Q: The target is a bacterial DUF4258 domain-containing protein: MQIRFTRHAVQKSAVLKRHGISISRRRIIRAVEQPDLVDYTRLPLLIAQTNLDERRVLRVVYRIEKDAMVIITFYPGRKSQYEKEN

The starting nanobody is: QVQLVETGGGLVQPGGSLRLSCTASGFSVGRFPMNWVRQAPGKGLEWLSGIGPVMDPAYYADSVKGRFTISRDNAKNTLYLQMNSLQPDDTAVYFCAKAPARVPPNRPGEIQIDYWGQGTQVTVSS

Predicted structure:
């Protein structure tokens, strides 16, 4: 399945980097290819979640278009906020 | 009042085909991961197939890949399992199962189910 980034997702990387948060394109791609969890509460958008570090998870918001995953945005989140939602 | 009702089971000869149906009420089958699970006599539960809510991505256990096809009709709120090339060791009670909205990807041993149907018997025998 092909993975594409929206302009917003590309710009989000630069914005976060300026605030000291560096999340590589490869890490975002890995999150949607090999998630620890998928959150379906925001259909038609999906949220892939993986571990980011000791206190945080990476959440990647995407949609599926035919044969592509289109990355819309991503953000770090606190594990305490999302790990209690089984 | 979530309810899942399976139909379409029965007796079939080896090599035959059956299509199972699962009609849901109390939720939309298109908004949650849905699964088929079976239990052979005296055995534990075996996950067979799952289907996701968006663009209907489907997953299969190796034991049924190529023979079974999961599908969904959102307008009828119904999940299907088409079973081809049935063999005697496919004899089991087949369950329709709903997952919660936040789940690990479908992998053997990692399937989370919050609601089950009553099951339908499939018997493959000459």
């Amino acid at each position: 399945m092909q993975i594409r980034f929206t302009r917003h997702a590309v710009q989000k990387s630069a914005v976060l980097k300026r605030h000291g948060i560096s999340i590589s394109r490869r890490r975002i791609i890995r999150a949607v290819e090999q998630p620890d969890l998928v959150d379906y509460t925001r259909l038609p958008l999906l949220i892939a979640q993986t571990n980011l570090d000791e206190r945080r998870v990476l959440r990647v918001v995407y949609r599926i278009e035919k044969d592509a995953m289109v990355i819309i945005t991503f953000y770090p989140g606190r594990k305490s906020q999302y790990e209690k939602e089984n | 009042q979530v309810q899942l009702v399976e139909t379409g089971g029965g007796l079939v000869q080896p090599g035959g085909s059956l299509r199972l149906s699962c009609t849901a009420s109390g939720f939309s089958v298109g908004r949650f991961p849905m699964n088929w699970v079976r239990q052979a006599p005296g055995k534990g539960l075996e996950w067979l197939s799952g289907i996701g809510p968006v663009m209907d991505p489907a997953y299969y256990a190796d034991s049924v890949k190529g023979r079974f096809t999961i599908s969904r009709d959102n307008a009828k709120n119904t999940l299907y399992l088409q079973m081809n090339s049935l063999q005697p060791d496919d004899t089991a009670v087949y369950f329709c199962a709903k997952a919660p909205a936040r789940v690990p990807p479908n992998r053997p041993g990692e399937i989370q189910i919050d609601y089950w149907g009553q099951g339908t018997q499939v018997t493959v025998s000459s």

A: All structures and binding outcomes here are computed predictions, not measurements.

Q: Numbering sequentially along each chain, what does A to S at position 101, in the binder's CDR3, do?

A: By the model, it makes binding less likely. Serine adds a hydroxyl, but neither design is placed reliably on the target, so contacts cannot explain the drop. The starting design remains the incumbent.

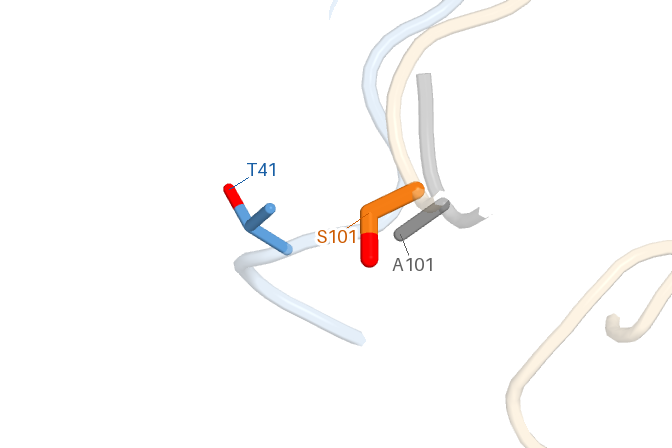
A to S at position 101 near target T41, with the old side chain gray, the new one orange and target residues blue. The close-ups each come from a single predicted structure, whose polar contacts are dashed; some don't hold up in repeat predictions, and the text doesn't count them.

Q: What about P to E at position 33, in CDR1?

A: This variant is predicted less likely to bind than the incumbent. A rigid ring gives way to a flexible acid, and the pose stays uncertain.

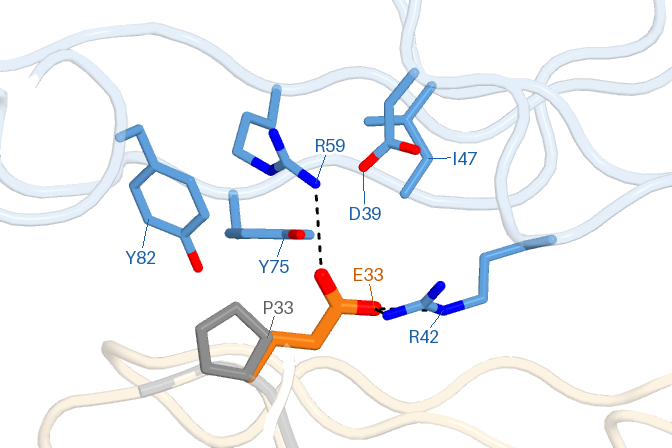
P to E at position 33, with the old binder overlaid on the new pose and target residues including D39, R42 and R59.

Q: And P to A at position 104, in CDR3?

A: The modelled chance of binding is about unchanged, so the incumbent stays. Neither residue gives a dependable pose.

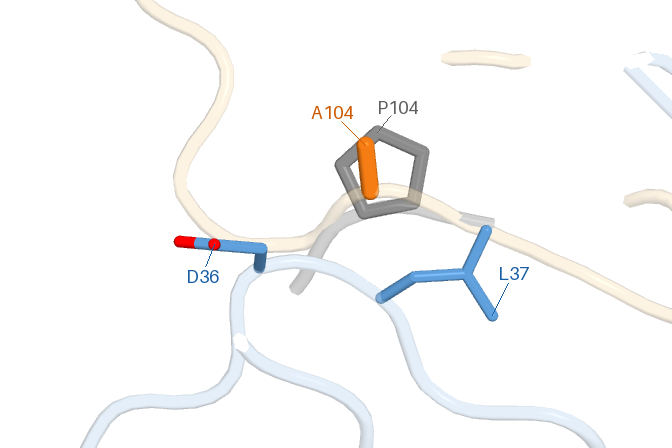
P to A at position 104, with target D36 and L37.

Q: How does R to H at position 102, in CDR3, fare?

A: Binding becomes less likely, by the model. Histidine is shorter and mostly uncharged, but with both poses uncertain, no particular contact can be blamed.

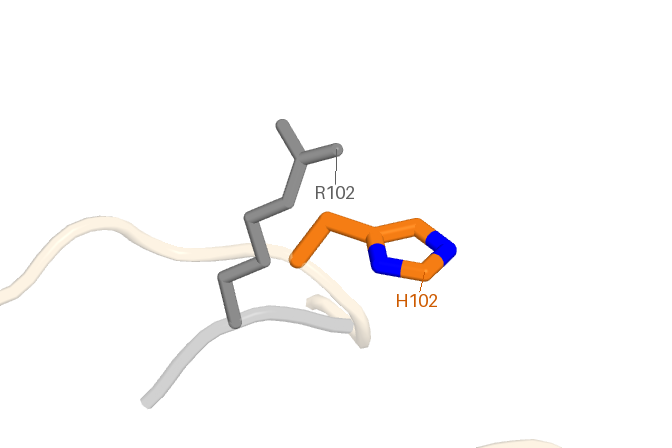
R to H at position 102, with the old binder overlaid on the new pose and no target residue close enough to draw.

Q: What follows from V to W at position 54, in CDR2?

A: The model finds it less likely to bind. The side chain is much bulkier, but neither complex is clear enough to show whether that is why.

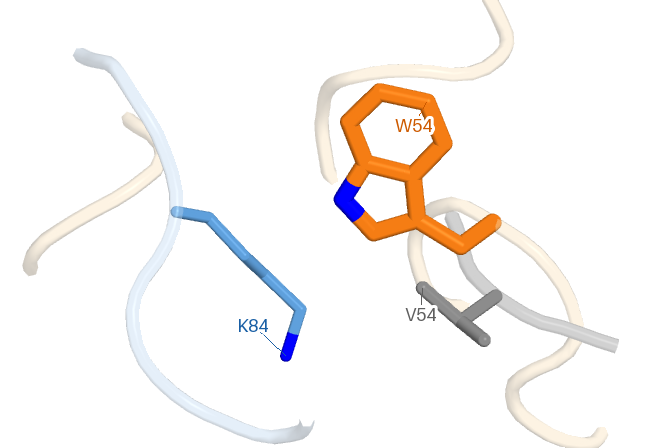
V to W at position 54, with target K84 and the old binder overlaid on the new pose.

Q: And G to D at position 30, in CDR1?

A: It is predicted about as likely to bind as the incumbent, which is kept. The added charge leaves the placement unresolved.

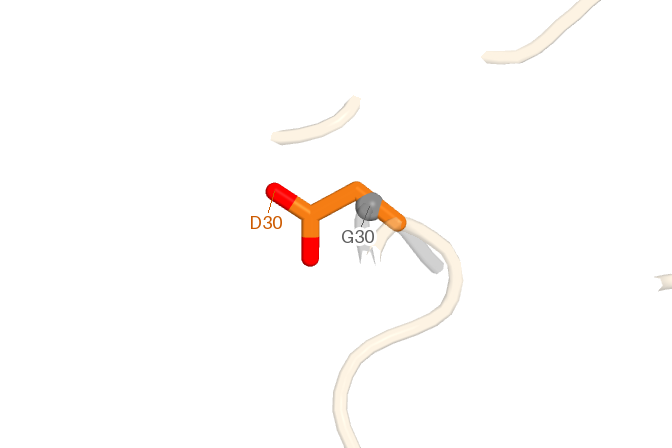
G to D at position 30, with no target residue close enough to draw.

Q: What does P to Y at position 104 do?

A: This variant is more likely to bind, by the model, and becomes the incumbent. A credible pose emerges, with the tyrosine resting against target L37. Its broad ring plausibly gives that hydrophobic strand residue a surface to settle on.

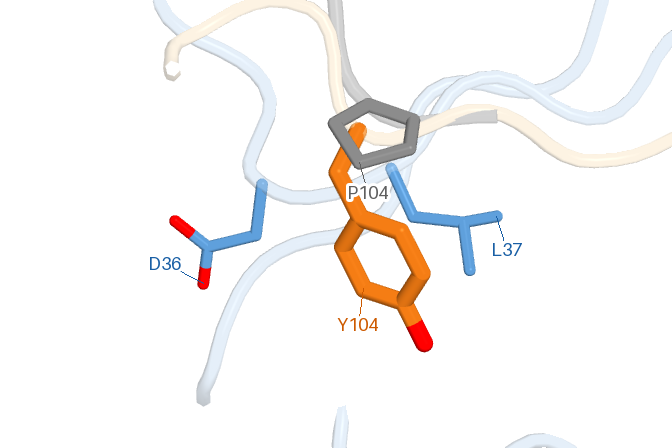
P to Y at position 104, with target D36 and L37.

Q: With binder Y104 in place, what about R to H at position 102?

A: Predicted binding is far less likely. The incumbent's R102 lies against target L37 and D39 and forms a salt bridge with D39, despite the like charge of target R59 nearby. With histidine the pose becomes unreliable, probably because it lacks the reach and charge for that bridge.

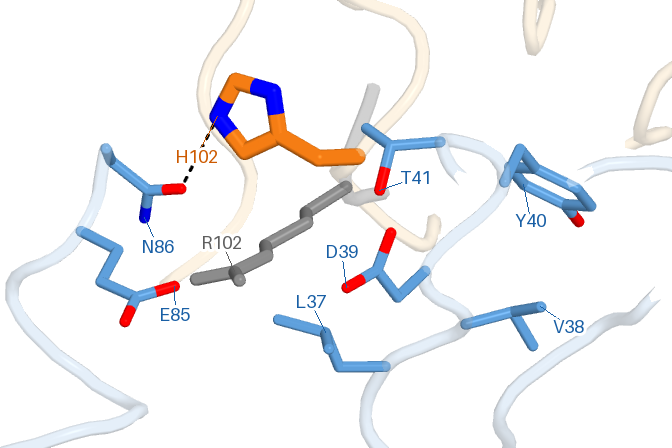
R to H at position 102, with target residues including L37, D39 and Y40.

Q: And Y to S at position 104?

A: The model rates it less likely to bind. The defined pose is lost, suggesting that a small polar side chain cannot replace the ring against target L37.

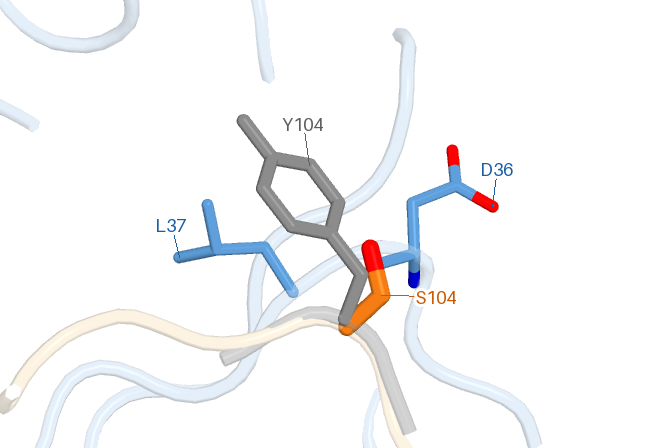
Y to S at position 104, with target D36 and L37.

Q: How about V to L at position 103, in CDR3?

A: It lowers the modelled likelihood of binding. Binder V103 makes a backbone-to-backbone hydrogen bond with target V38 and leans on target Y40, whereas leucine yields no trustworthy pose. Valine branches near the backbone and favors extended strands, which may suit this pairing.

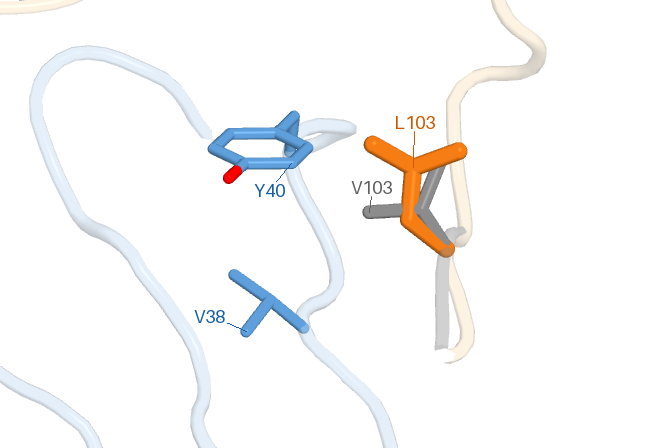
V to L at position 103, with target V38 and Y40.

Q: What happens with Y to K at position 104?

A: Lysine leaves the design less likely to bind, by the model. Its placement is uncertain, and a flexible, charged chain is presumably a poorer partner than tyrosine for target L37.

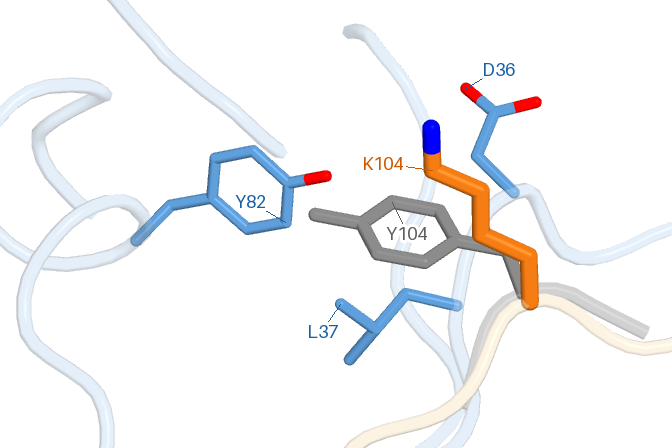
Y to K at position 104, with target D36, L37 and Y82.

Q: And Y to V at position 104?

A: Binding is computed to be far less likely, and no clear pose survives. Hydrophobicity alone seems insufficient beside target L37, so tyrosine's size or flat shape may matter.

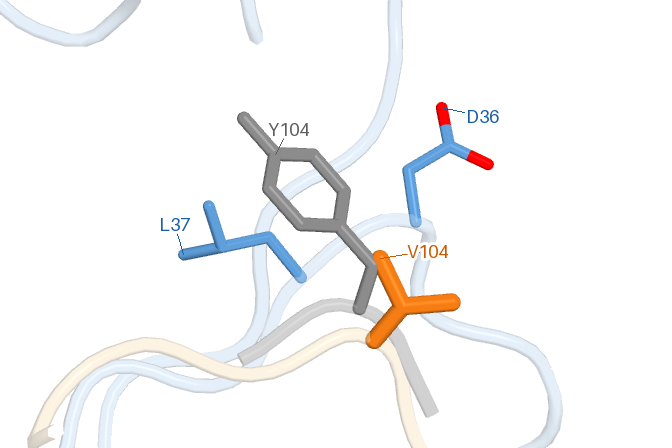
Y to V at position 104, with target D36 and L37.

Q: What about A to F at position 101?

A: By the model, this variant is far less likely to bind. The backbone of binder A101 hydrogen-bonds to that of target Y40. With phenylalanine the pose is doubtful, perhaps because the ring cannot fit where the chains run so close.

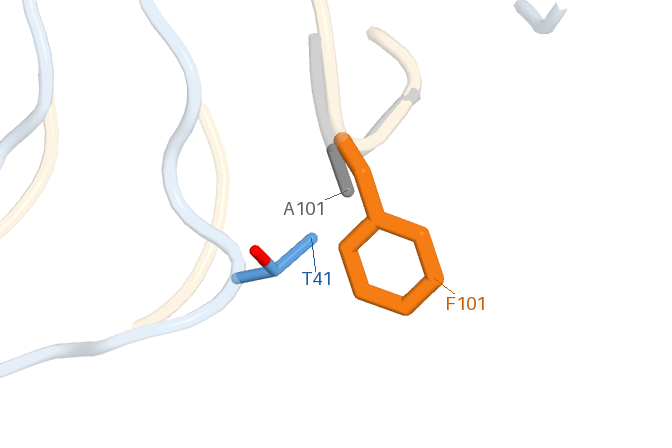
A to F at position 101, with target T41.

Q: How does G to L at position 52, in CDR2, fare?

A: It is far more likely to bind, by the model, so the new incumbent carries L52 and Y104. Glycine has no consistent target contact, and leucine only grazes target Y40. That hardly explains so large a gain, though leucine might also steady CDR2.

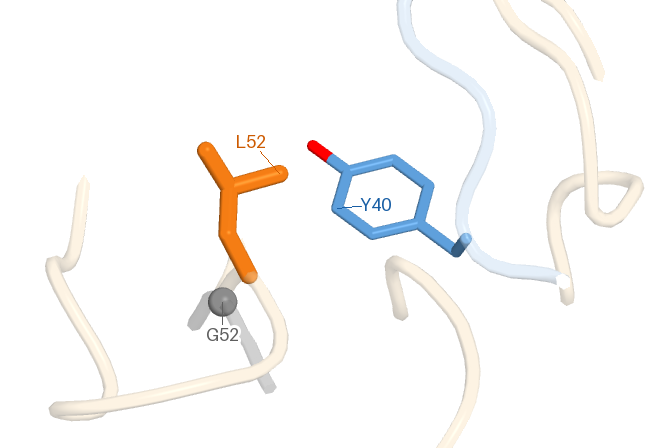
G to L at position 52, with target Y40.

Q: And M to A at position 55, in CDR2?

A: The prediction is that binding becomes less likely. Methionine rests against target K66, while alanine keeps no regular contact, presumably being too short. Binder V54 gains contact with target L46, apparently without making up the loss.

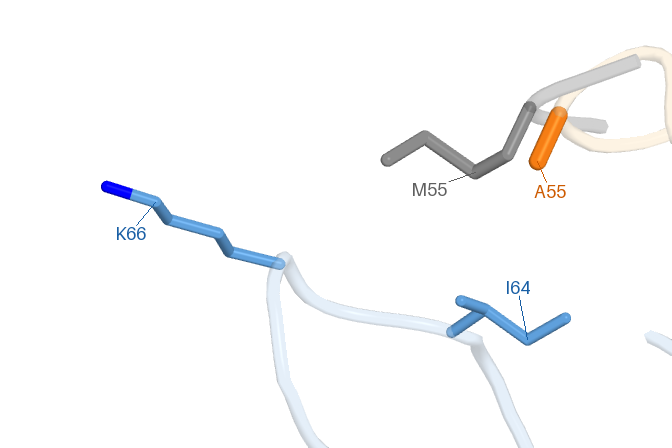
M to A at position 55, with target I64 and K66.

Q: What does G to P at position 109, in CDR3, do?

A: The model makes it far more likely to bind, and P109 joins the incumbent. Neither residue touches the target consistently. Elsewhere, binder V54 gains contact with target L46, binder V103 loses its packing against target Y40, and binder N106 loses a hydrogen bond to the backbone of target P35. These shifts do not clearly explain the gain, but proline may stiffen the loop in a useful shape.

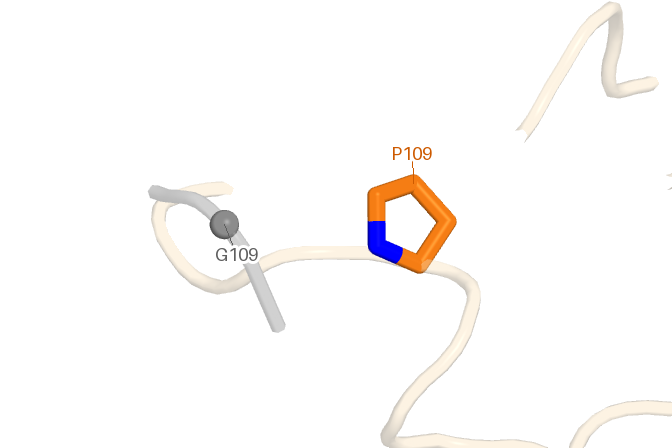
G to P at position 109, with the old binder overlaid on the new pose and no target residue close enough to draw.

Q: How about P to L at position 53, in CDR2?

A: This mutation leaves predicted binding far less likely. Leucine keeps proline's contacts with target Y40 and L43 and adds L46, while binder M55 picks up target K66. However, binder V54 loses target L46 and I64, and binder R102 loses target Y82. The larger, more flexible residue may gain its contact by displacing its neighbors.

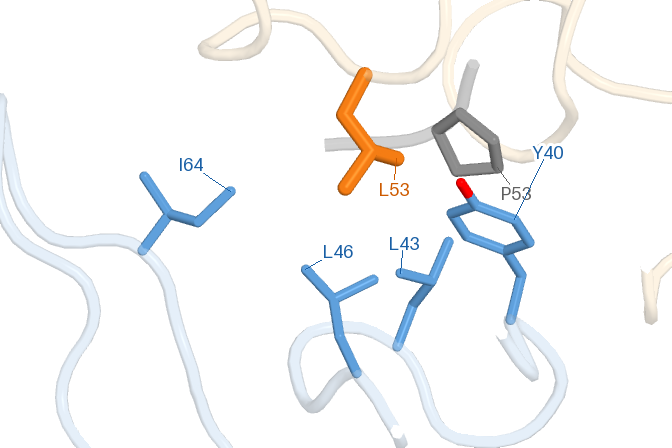
P to L at position 53, with target Y40, L43, L46 and I64.

Q: And Y to P at position 104?

A: Restoring proline makes binding far less likely, by the model. Tyrosine lies against target L37 and E83, while proline only brushes D36 and L37. Binder R102 also loses target Y82, and binder P105 loses target L37 and V38. Tyrosine thus appears to seat this stretch of CDR3, even with binder L52 and P109 present.

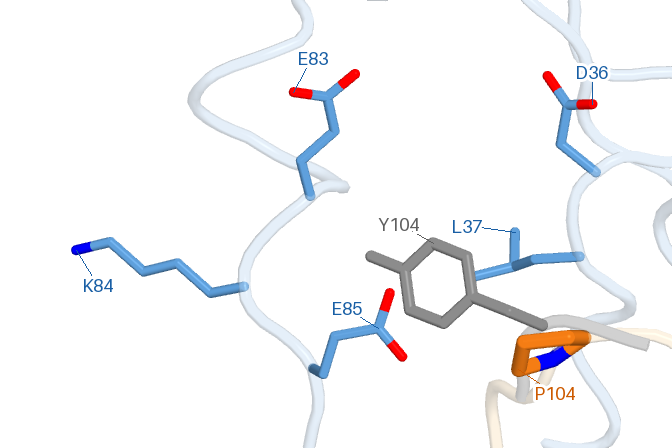
Y to P at position 104, with target residues including D36, L37 and E83.

Q: Which design is best overall?

A: It is the incumbent with G to L at position 52, P to Y at position 104 and G to P at position 109. By the model, it is far more likely to bind than the start, and its interface is confidently placed.

Its sequence is: QVQLVETGGGLVQPGGSLRLSCTASGFSVGRFPMNWVRQAPGKGLEWLSGILPVMDPAYYADSVKGRFTISRDNAKNTLYLQMNSLQPDDTAVYFCAKAPARVYPNRPPEIQIDYWGQGTQVTVSS

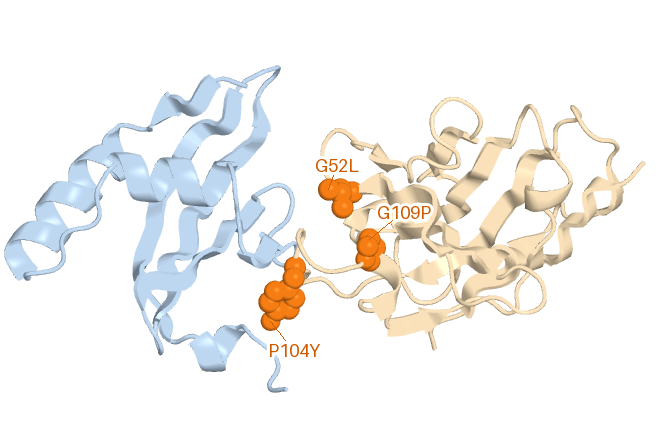
The whole final complex, with the target pale blue, the binder pale orange and side chains that differ from the start as orange spheres.

Q: What does this target want from a binder?

A: The predictions favor a CDR3 running along target L37 to Y40, with binder A101 and V103 pairing backbones with target Y40 and V38, respectively. They favor arginine at 102 for the salt bridge to target D39, and tyrosine at 104 against target L37 and E83. Binder P105 adds packing against target L37 and V38.

A largely hydrophobic patch carries the rest. Binder P33 and P53 meet target Y40, binder R31 and P53 meet target L43, and binder V54 and M55 together cover target L46 and I64. Leucine at 52 and proline at 109 are favored over glycine despite little or no contact, possibly because they shape the loops.

The predictions argue against serine or phenylalanine at 101, histidine at 102, leucine at 103 or 53, and alanine at 55, and against trading the aromatic ring at 104 for a smaller or charged residue. Glutamate at 33 and tryptophan at 54 are also disfavored, though only in the starting design, whose pose is uncertain.